Sequential substitutions in a minibinder against a bacterial nucleotidyltransferase

Target, a bacterial nucleotidyltransferase: MQPDQRDAALLWDMVKYSRLIGQITQDVAYAHYLKDRKLQLAVERAVEVVGEAARHVSPAFKEAHPEIPWRGIIAQRNVLAHEYGEINQDRLWMVVTERIPKLLEFLDRLELPPKPTDAET

Starting binder: SKERVKELKRIAKILKRRLKKLKKIMTPETPEEIKLLVKAMENNIKEIEQKLDEIEEIGESEETEDIIEYLAILAEAIGAILTRTKIAVVKAN

Predicted complex (target, then binder):
């Protein structure tokens, strides 16, 4: 199923920020992650963006693509929001480093239209 | 749902047994990185069990369904990390 313009923009946000997570955690040892507050904050923010984008994707598109773990992506963001300033970083790292590569595999299989705008903002 | 909670409890028990077996093959020379991961996995398996018990007492809601889904994700991640960590420990021994 081809996404409409709104879904396509949301899916591109999911791709962009999932790739960012993959890039910034690539080859990062767990012990390093636990000490790197800038990295932790970047991961936290990117997970929030991915989850918020996923939450807004249309129900019709989600039903057509059950291979993408929509509920899990959204649930992770919702749980993170409830943890406030006491986010469990070992749990976040474990989930992100195992799940983001798999999510990107699913997203990369989508034949997305070109980004909804060519605007360079 | 009640079915997902029961399944997750079973999975948590399996993870606990797998972690116990991993700890038996670890040595004082096991890299500190691995020891940190093992402690993190152990703490989070206990948290999964505690949260599932709490959810059974509270009952279903939209919030508890989010928590159940996140616990399932965490359990799956722990399972994958256990597999890789076992391989690393066996190679080091």
């Amino acid at each position: 199923m081809q996404p409409d313009q709104r879904d396509a923009a949301l899916l591109w946000d999911m791709v962009k920020y999932s790739r960012l997570i993959g890039q910034i955690t690539q080859d990062v040892a767990y012990a390093h992650y636990l000490k790197d507050r800038k990295l932790q904050l970047a991961v936290e923010r990117a997970v929030e963006v991915v989850g918020e984008a996923a939450r807004h994707v249309s129900p019709a598109f989600k039903e057509a693509h059950p291979e993408i773990p929509w509920r899990g992506i959204i649930a992770q963001r919702n749980v993170l929001a409830h943890e406030y300033g006491e986010i469990n970083q070992d749990r976040l790292w474990m989930v992100v480093t195992e799940r983001i590569p798999k999510l990107l595999e699913f997203l990369d299989r989508l034949e997305l239209p070109p980004k909804p705008t060519d605007a360079e903002t | 749902s009640k079915e997902r909670v029961k399944e997750l409890k079973r999975i948590a028990k399996i993870l606990k047994r797998r972690l116990k077996k991993l700890k038996k093959i670890m040595t004082p020379e096991t890299p500190e990185e691995i020891k940190l991961l093992v402690k993190a996995m152990e703490n989070n398996i206990k948290e999964i069990e505690q949260k599932l018990d709490e959810i059974e007492e509270i009952g279903e809601s939209e919030e508890t369904e989010d928590i159940i889904e996140y616990l399932a994700i965490l359990a799956e991640a722990i399972g994958a990390i256990l597999t890789r960590t076992k391989i690393a420990v066996v190679k080091a021994n």

All structures and binding effects described here are computed predictions, not measurements.

1. The starting binder, the first template, receives aspartate in place of Glu33 (helix 2) and isoleucine in place of Ala80 (helix 3). Glu33 lies against target Ala29 and Tyr30 and hydrogen-bonds to the backbone of Tyr30 and Ala31; Ala80 touches target Glu98. Following these substitutions, the modelled complex is less stable. Asp33 keeps only the Ala31 bond, while Ile80 finds no additional partner. Either could be responsible.

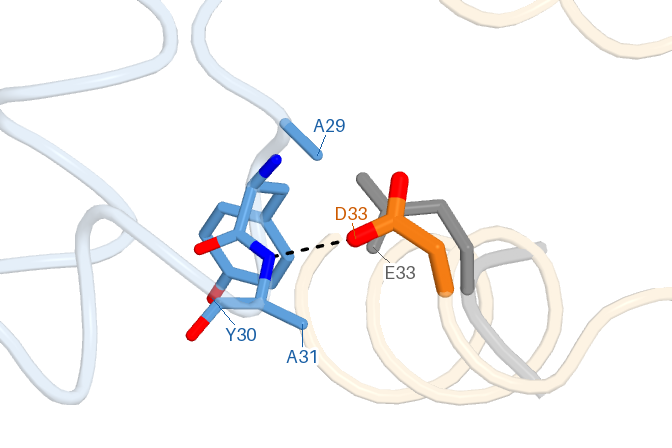
Aspartate in place of Glu33 beside target Ala29, Tyr30 and Ala31, with the old side chain gray, the new one orange and target residues blue. Dashes in these pictures mark polar contacts in a single prediction; the text goes by what most predictions agree on, which may be fewer bonds.

2. Helix 3 takes methionine in place of Asp66 and leucine in place of Tyr70. Asp66 forms a salt bridge with target Arg71, hydrogen-bonds to Asn78 and touches Ala75; Tyr70 rests against target Gln76, Val79, Arg91 and Val95. Predicted engagement is greatly reduced. The variant cannot be placed reliably on the target, possibly because a charge pair and a broad aromatic surface disappear together.

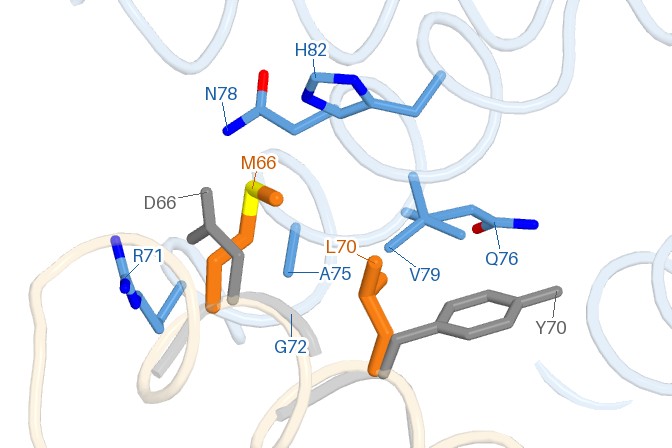
Methionine in place of Asp66 and leucine in place of Tyr70, laid onto the template's pose near target Arg71, Gln76 and Val79.

3. This step puts aspartate in place of Glu65, serine in place of Glu69 and alanine in place of Leu74. Glu65 grazes target Arg71, Glu69 covers target Arg71, Gly72 and Ala75, and Leu74 meets target Arg91 and Val95. Computed affinity moves downward. Asp65 still grazes Arg71, Ser69 retains only Arg71, and Ala74 only Arg91. The smaller side chains probably leave the target surface less well covered.

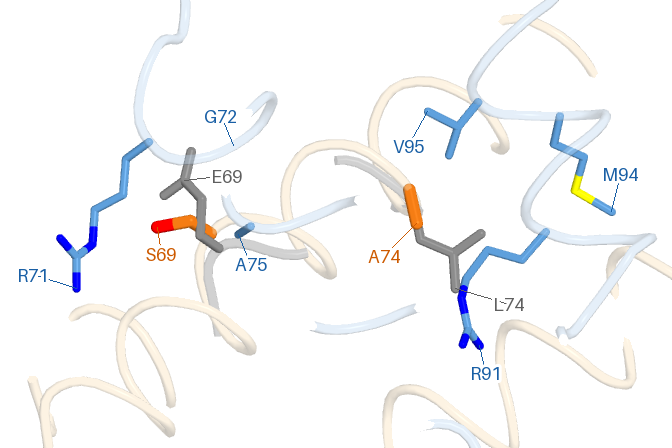
Serine in place of Glu69 and alanine in place of Leu74, with target Arg71, Gly72, Ala75, Arg91 and Val95.

4. The binder receives glutamine in place of both Glu33 and Glu69, and isoleucine in place of Glu76. Glu33 binds the target backbone at Tyr30 and Ala31, Glu69 lies along target Arg71, Gly72 and Ala75, and Glu76 pairs with target Arg99. The predicted effect on binding is strongly negative. Gln33 loses both backbone bonds, Gln69 loses Ala75, and Ile76 hardly reaches Arg99. Removing three carboxylates, two of them beside arginines, plausibly weakens polar recognition.

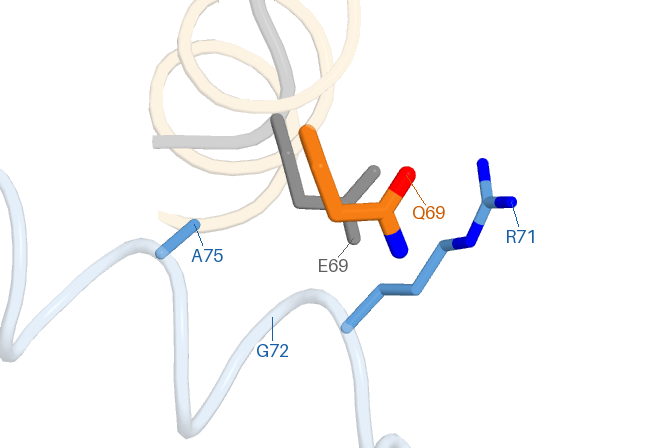
Glutamine in place of Glu69, with target Arg71, Gly72 and Ala75.

5. Next come threonine in place of Asn44 (helix 2) and glycine in place of Ile73 (helix 3). Asn44 hydrogen-bonds to target Asp90 and touches Met94; Ile73 contacts target Gly72, Val95 and Arg99. In silico, affinity improves, and this variant becomes the template. Thr44 keeps Met94, while Gly73 only brushes Arg99. Binder Asn43 takes over the Asp90 bond, and binder Met41 reaches target Met94. Less bulk may let the helices settle differently, although several contacts are lost and the gain is not clearly explained.

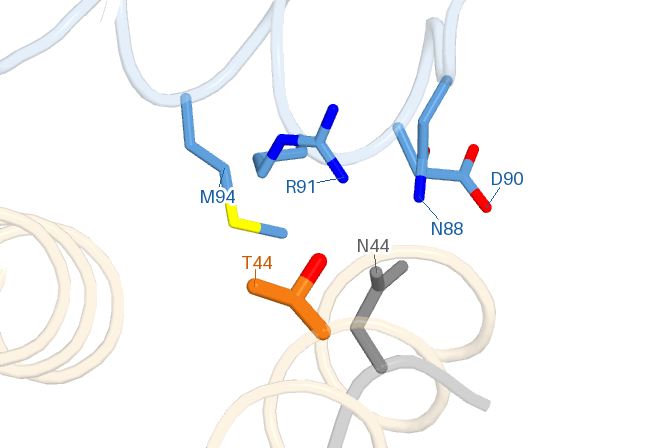
Threonine in place of Asn44, with target Asp90, Arg91 and Met94.

6. The template takes leucine in place of Asp66 and alanine in place of Tyr70. Asp66 pairs with target Arg71, while Tyr70 spans target Ala75, Gln76, Val79 and Arg91, hydrogen-bonding to the last. The complex is predicted to be less stable. Leu66 touches Arg71 and Ala75 without a salt bridge, and Ala70 reaches only Ala75 and Val79. New hydrophobic contacts elsewhere apparently cannot make up for the missing charge and ring.

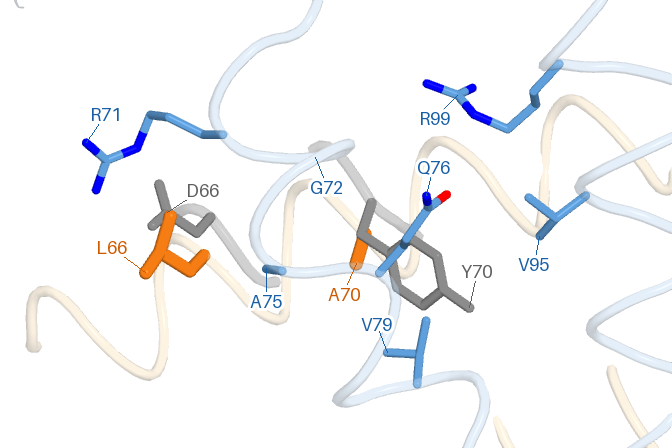
Leucine in place of Asp66 and alanine in place of Tyr70, with target Arg71, Ala75, Gln76 and Val79.

7. This step introduces isoleucine in place of Glu33 and tyrosine in place of both Asp66 and Ile81 (helix 3). The two acids engage the target's Tyr30–Ala31 backbone and Arg71, respectively; Ile81 touches target Met94 and Glu98. Modelled engagement falls sharply. Tyr81 adds hydrogen bonds to target Trp93 and Thr97, but Ile33 merely rests on target Tyr30, and Tyr66 lies against target Ile74 and Ala75. Losing both acidic anchors likely outweighs the additions.

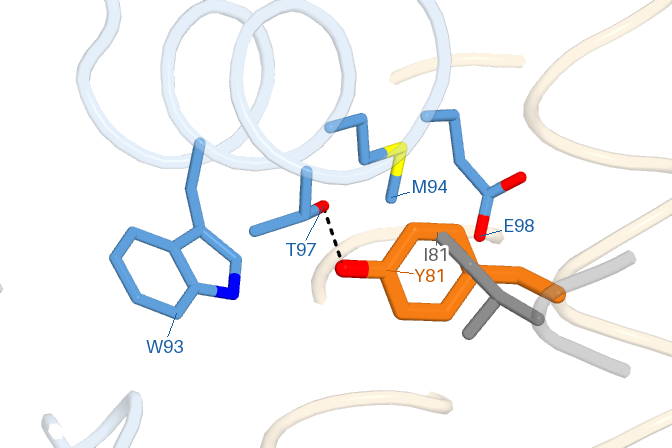
Tyrosine in place of Ile81, with target Trp93, Met94, Thr97 and Glu98.

8. The substitutions are aspartate in place of Glu33, phenylalanine in place of Tyr70 and glutamine in place of Ile81. Glu33 holds the target's Tyr30–Ala31 backbone, Tyr70 covers target Ala75, Gln76 and Val79 and hydrogen-bonds to Arg91, and Ile81 meets target Met94 and Glu98. Predicted affinity moves upward, and all three enter the template. Asp33 keeps both backbone bonds this time, Phe70 preserves the ring's packing without the hydrogen bond, and Gln81 retains Met94. The tyrosine hydroxyl seems dispensable, but the contacts do not reveal the source of the gain.

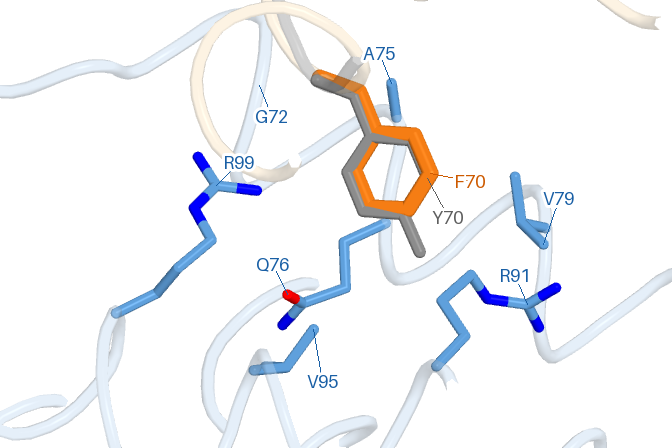
Phenylalanine in place of Tyr70, with target Ala75, Gln76, Val79 and Arg91.

9. The binder receives glutamate in place of Asp33, methionine in place of Leu74 and asparagine in place of Ala77. Asp33 binds the target's Tyr30–Ala31 backbone, while Leu74 and Ala77 touch target Arg91 and Glu98, respectively. The computed effect on binding is strongly negative. No dependable bound arrangement emerges. Earlier templates accommodate Glu33, so suspicion falls on the helix 3 pair, which may fit poorly against the target.

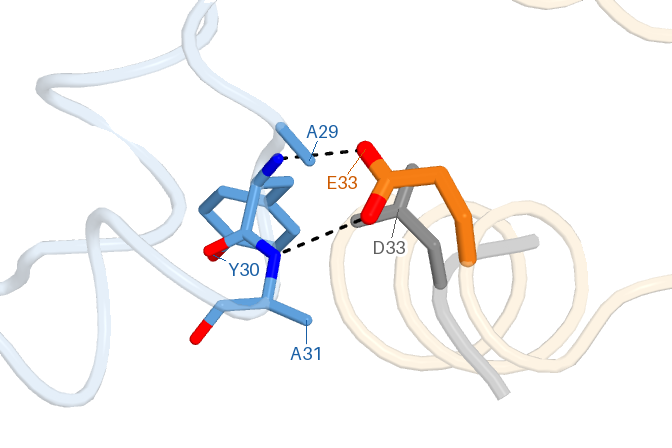
Glutamate in place of Asp33, with target Ala29, Tyr30 and Ala31.

10. This step places isoleucine in place of Leu36 (helix 2) and leucine in place of Asp66. Leu36 contacts target Tyr30, Ala31 and Leu34; Asp66 pairs with target Arg71. In silico, affinity declines relative to the template. Ile36 loses Leu34, Leu66 only skims the target, and binder Asp33 loses both backbone bonds. Weakened anchoring on both helices is a likely explanation.

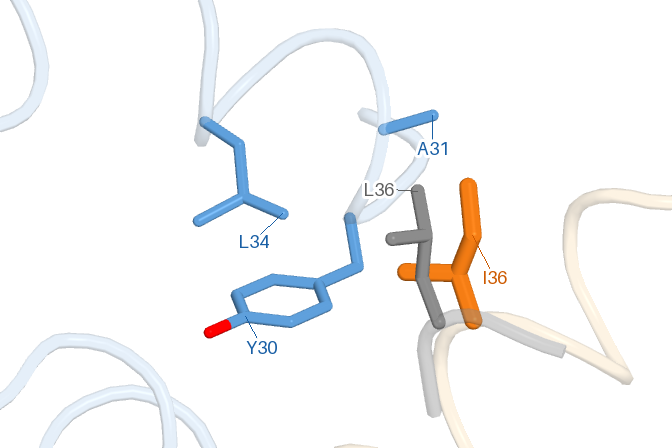
Isoleucine in place of Leu36, with target Tyr30, Ala31 and Leu34.

11. Helix 3 takes isoleucine in place of Leu74 and lysine in place of Arg84. Leu74 rests on target Arg91, and Arg84 forms a salt bridge with target Glu98. The modelled complex is more stable, and both substitutions join the template. Ile74 keeps Arg91, Lys84 lies against Glu98 while preserving the bridge, and binder Ile78 regains contact with target Met94. Together, these conservative changes may refine the fit without sacrificing hydrophobicity or charge.

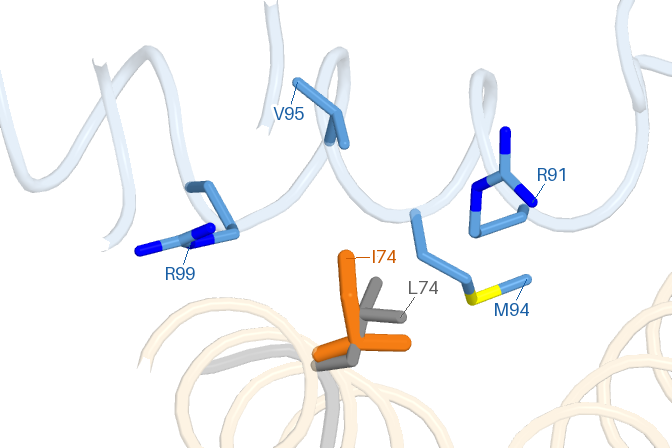
Isoleucine in place of Leu74, with target Arg91, Met94 and Val95.

12. The template receives phenylalanine in place of Leu36, glutamine in place of Glu47 (helix 2) and threonine in place of Ile74. Leu36 touches target Ala31 and Leu34, and Ile74 touches target Arg91. Glu47 forms a salt bridge with Arg91 and hydrogen-bonds to target Asn88, but sits near the like-charged target Glu83. Predicted engagement is much reduced. Phe36 loses Leu34, Thr74 makes only glancing contacts, and Gln47 hydrogen-bonds to Glu83 and Arg91. Relieving the repulsion apparently does not offset the lost bridge and packing.

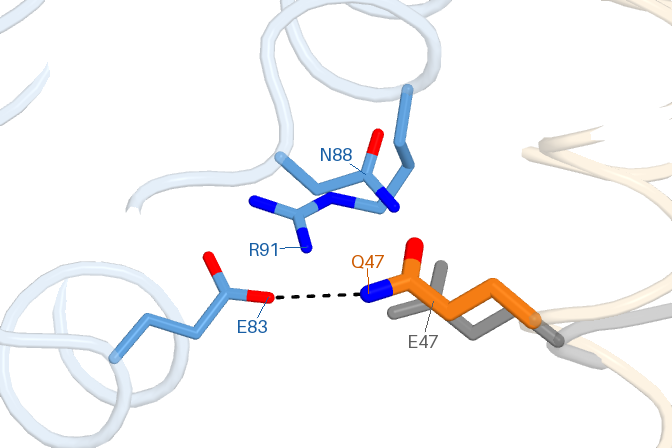
Glutamine in place of Glu47, with target Glu83, Asn88 and Arg91.

13. Next are histidine in place of Glu47 and tyrosine in place of Phe70. Glu47 engages target Asn88 and Arg91, and Phe70 covers target Gln76, Val79 and Arg91. Computed affinity moves steeply downward. Both new residues hydrogen-bond to Arg91, but the salt bridge and Asn88 bond vanish, and binder Ile74 and Ile78 lose their packing. Since earlier templates tolerate Tyr70, the missing charge at binder position 47 is the likelier cause.

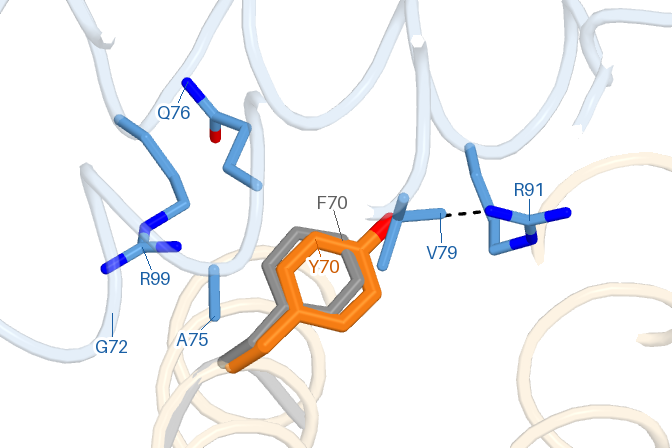
Tyrosine in place of Phe70, with target Gln76, Val79 and Arg91.

14. Helix 3 receives threonine in place of Glu65 and arginine in place of Ile67. The old residues only graze target Arg71 and Ala75, respectively. The expected effect on binding is strongly negative. Thr65 still grazes Arg71, and Arg67 finds no lasting partner. Direct contacts do not explain the drop; added positive charge near Arg71 or disturbed packing within the binder might.

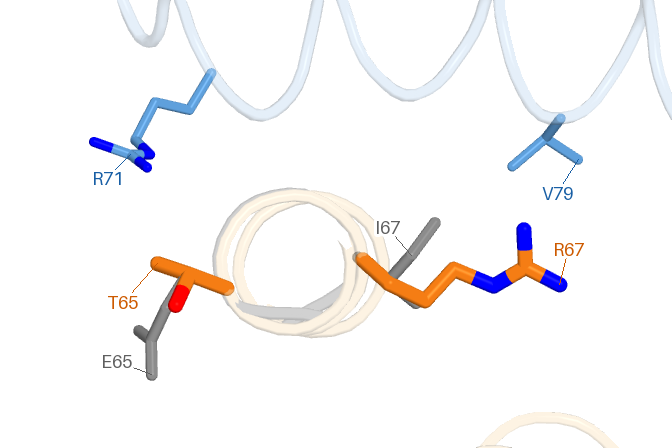
Threonine in place of Glu65 and arginine in place of Ile67, with target Arg71 and Val79.

15. This step puts valine in place of Ile67, glycine in place of Glu69 and alanine in place of Lys84. Ile67 brushes target Ala75, Glu69 rests on target Arg71, and Lys84 pairs with target Glu98. In silico, affinity falls far below the template's. The variant's position on the target is uncertain. Alanine cannot form the salt bridge, and another glycine may loosen helix 3.

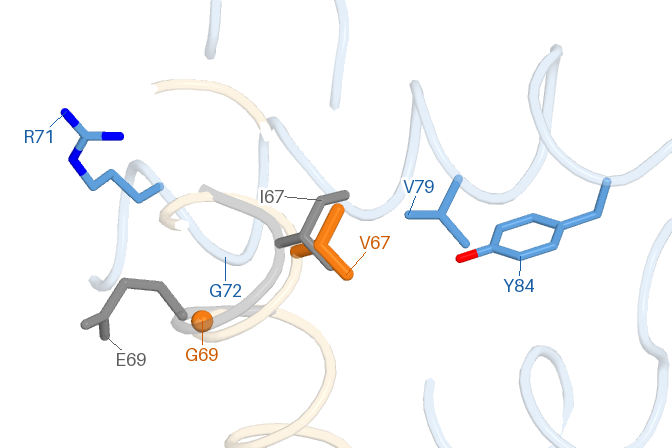
Valine in place of Ile67 and glycine in place of Glu69, with target Arg71, Gly72 and Val79.

16. The binder takes glutamate in place of Asp33, leucine in place of Thr44 and arginine in place of Lys84. The old residues engage the target's Tyr30–Ala31 backbone, Arg91 and Glu98, respectively. The predicted complex is less stable. Glu33 keeps the backbone bonds and Arg84 the salt bridge. Leu44 spreads over target Asp90, Arg91 and Met94, while binder Asn43 loses its Asp90 bond and binder Met41 loses Met94, suggesting that leucine crowds its neighbors.

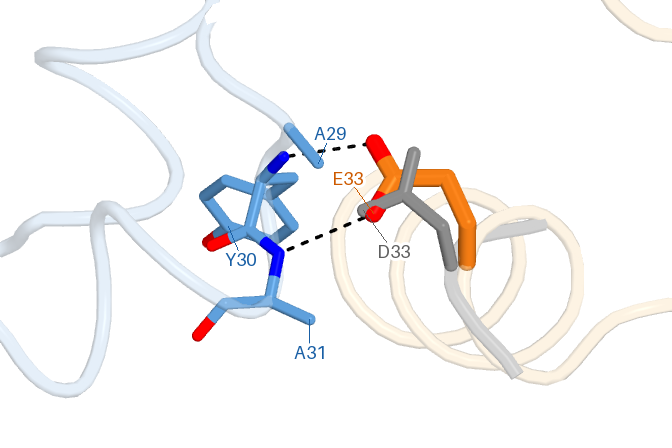
Glutamate in place of Asp33, with target Ala29, Tyr30 and Ala31.

The best design is the template from step 11, carrying Asp33, Thr44, Phe70, Gly73, Ile74, Gln81 and Lys84. It is predicted to bind far better than the starting binder, with a confidently modelled interface.

Final binder: SKERVKELKRIAKILKRRLKKLKKIMTPETPEDIKLLVKAMENTIKEIEQKLDEIEEIGESEETEDIIEFLAGIAEAIGAQLTKTKIAVVKAN

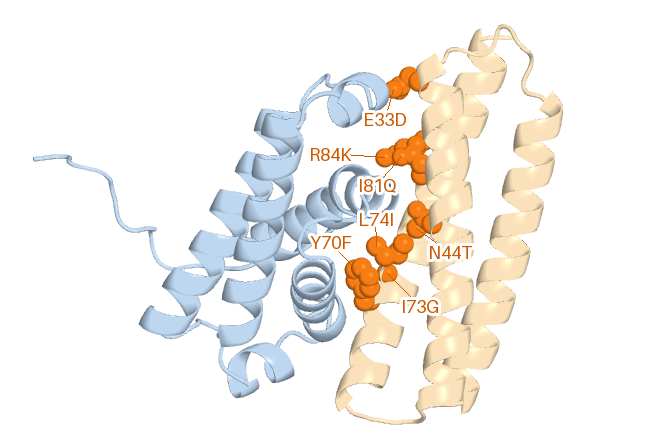
The final complex, with the target pale blue, the binder pale orange and side chains that differ from the start as orange spheres.

No substitution is tested alone, so preferences at individual positions remain inferences. The predictions favor acids at binder position 33 for the target's Tyr30–Ala31 backbone, at 47 for target Arg91, and at 66 and 69 beside target Arg71. Binder Glu76 finishes paired with target Lys102, and a base at binder position 84, preferably lysine, complements target Glu98.

Between these anchors, the predictions favor an aromatic ring at binder position 70 over target Gln76, Val79 and Arg91, leucine at 36 against target Ala31 and Leu34, and a branched hydrocarbon at 74 against Arg91. Compact residues at binder positions 44 and 73 accompany Asn43 bonding to target Asp90, while binder Met41, Ile78 and Gln81 meet target Met94. They disfavor trading the charged anchors for neutral or hydrophobic residues, even ones that add hydrogen bonds, along with removing the ring at binder position 70 or shrinking the side chain at 74.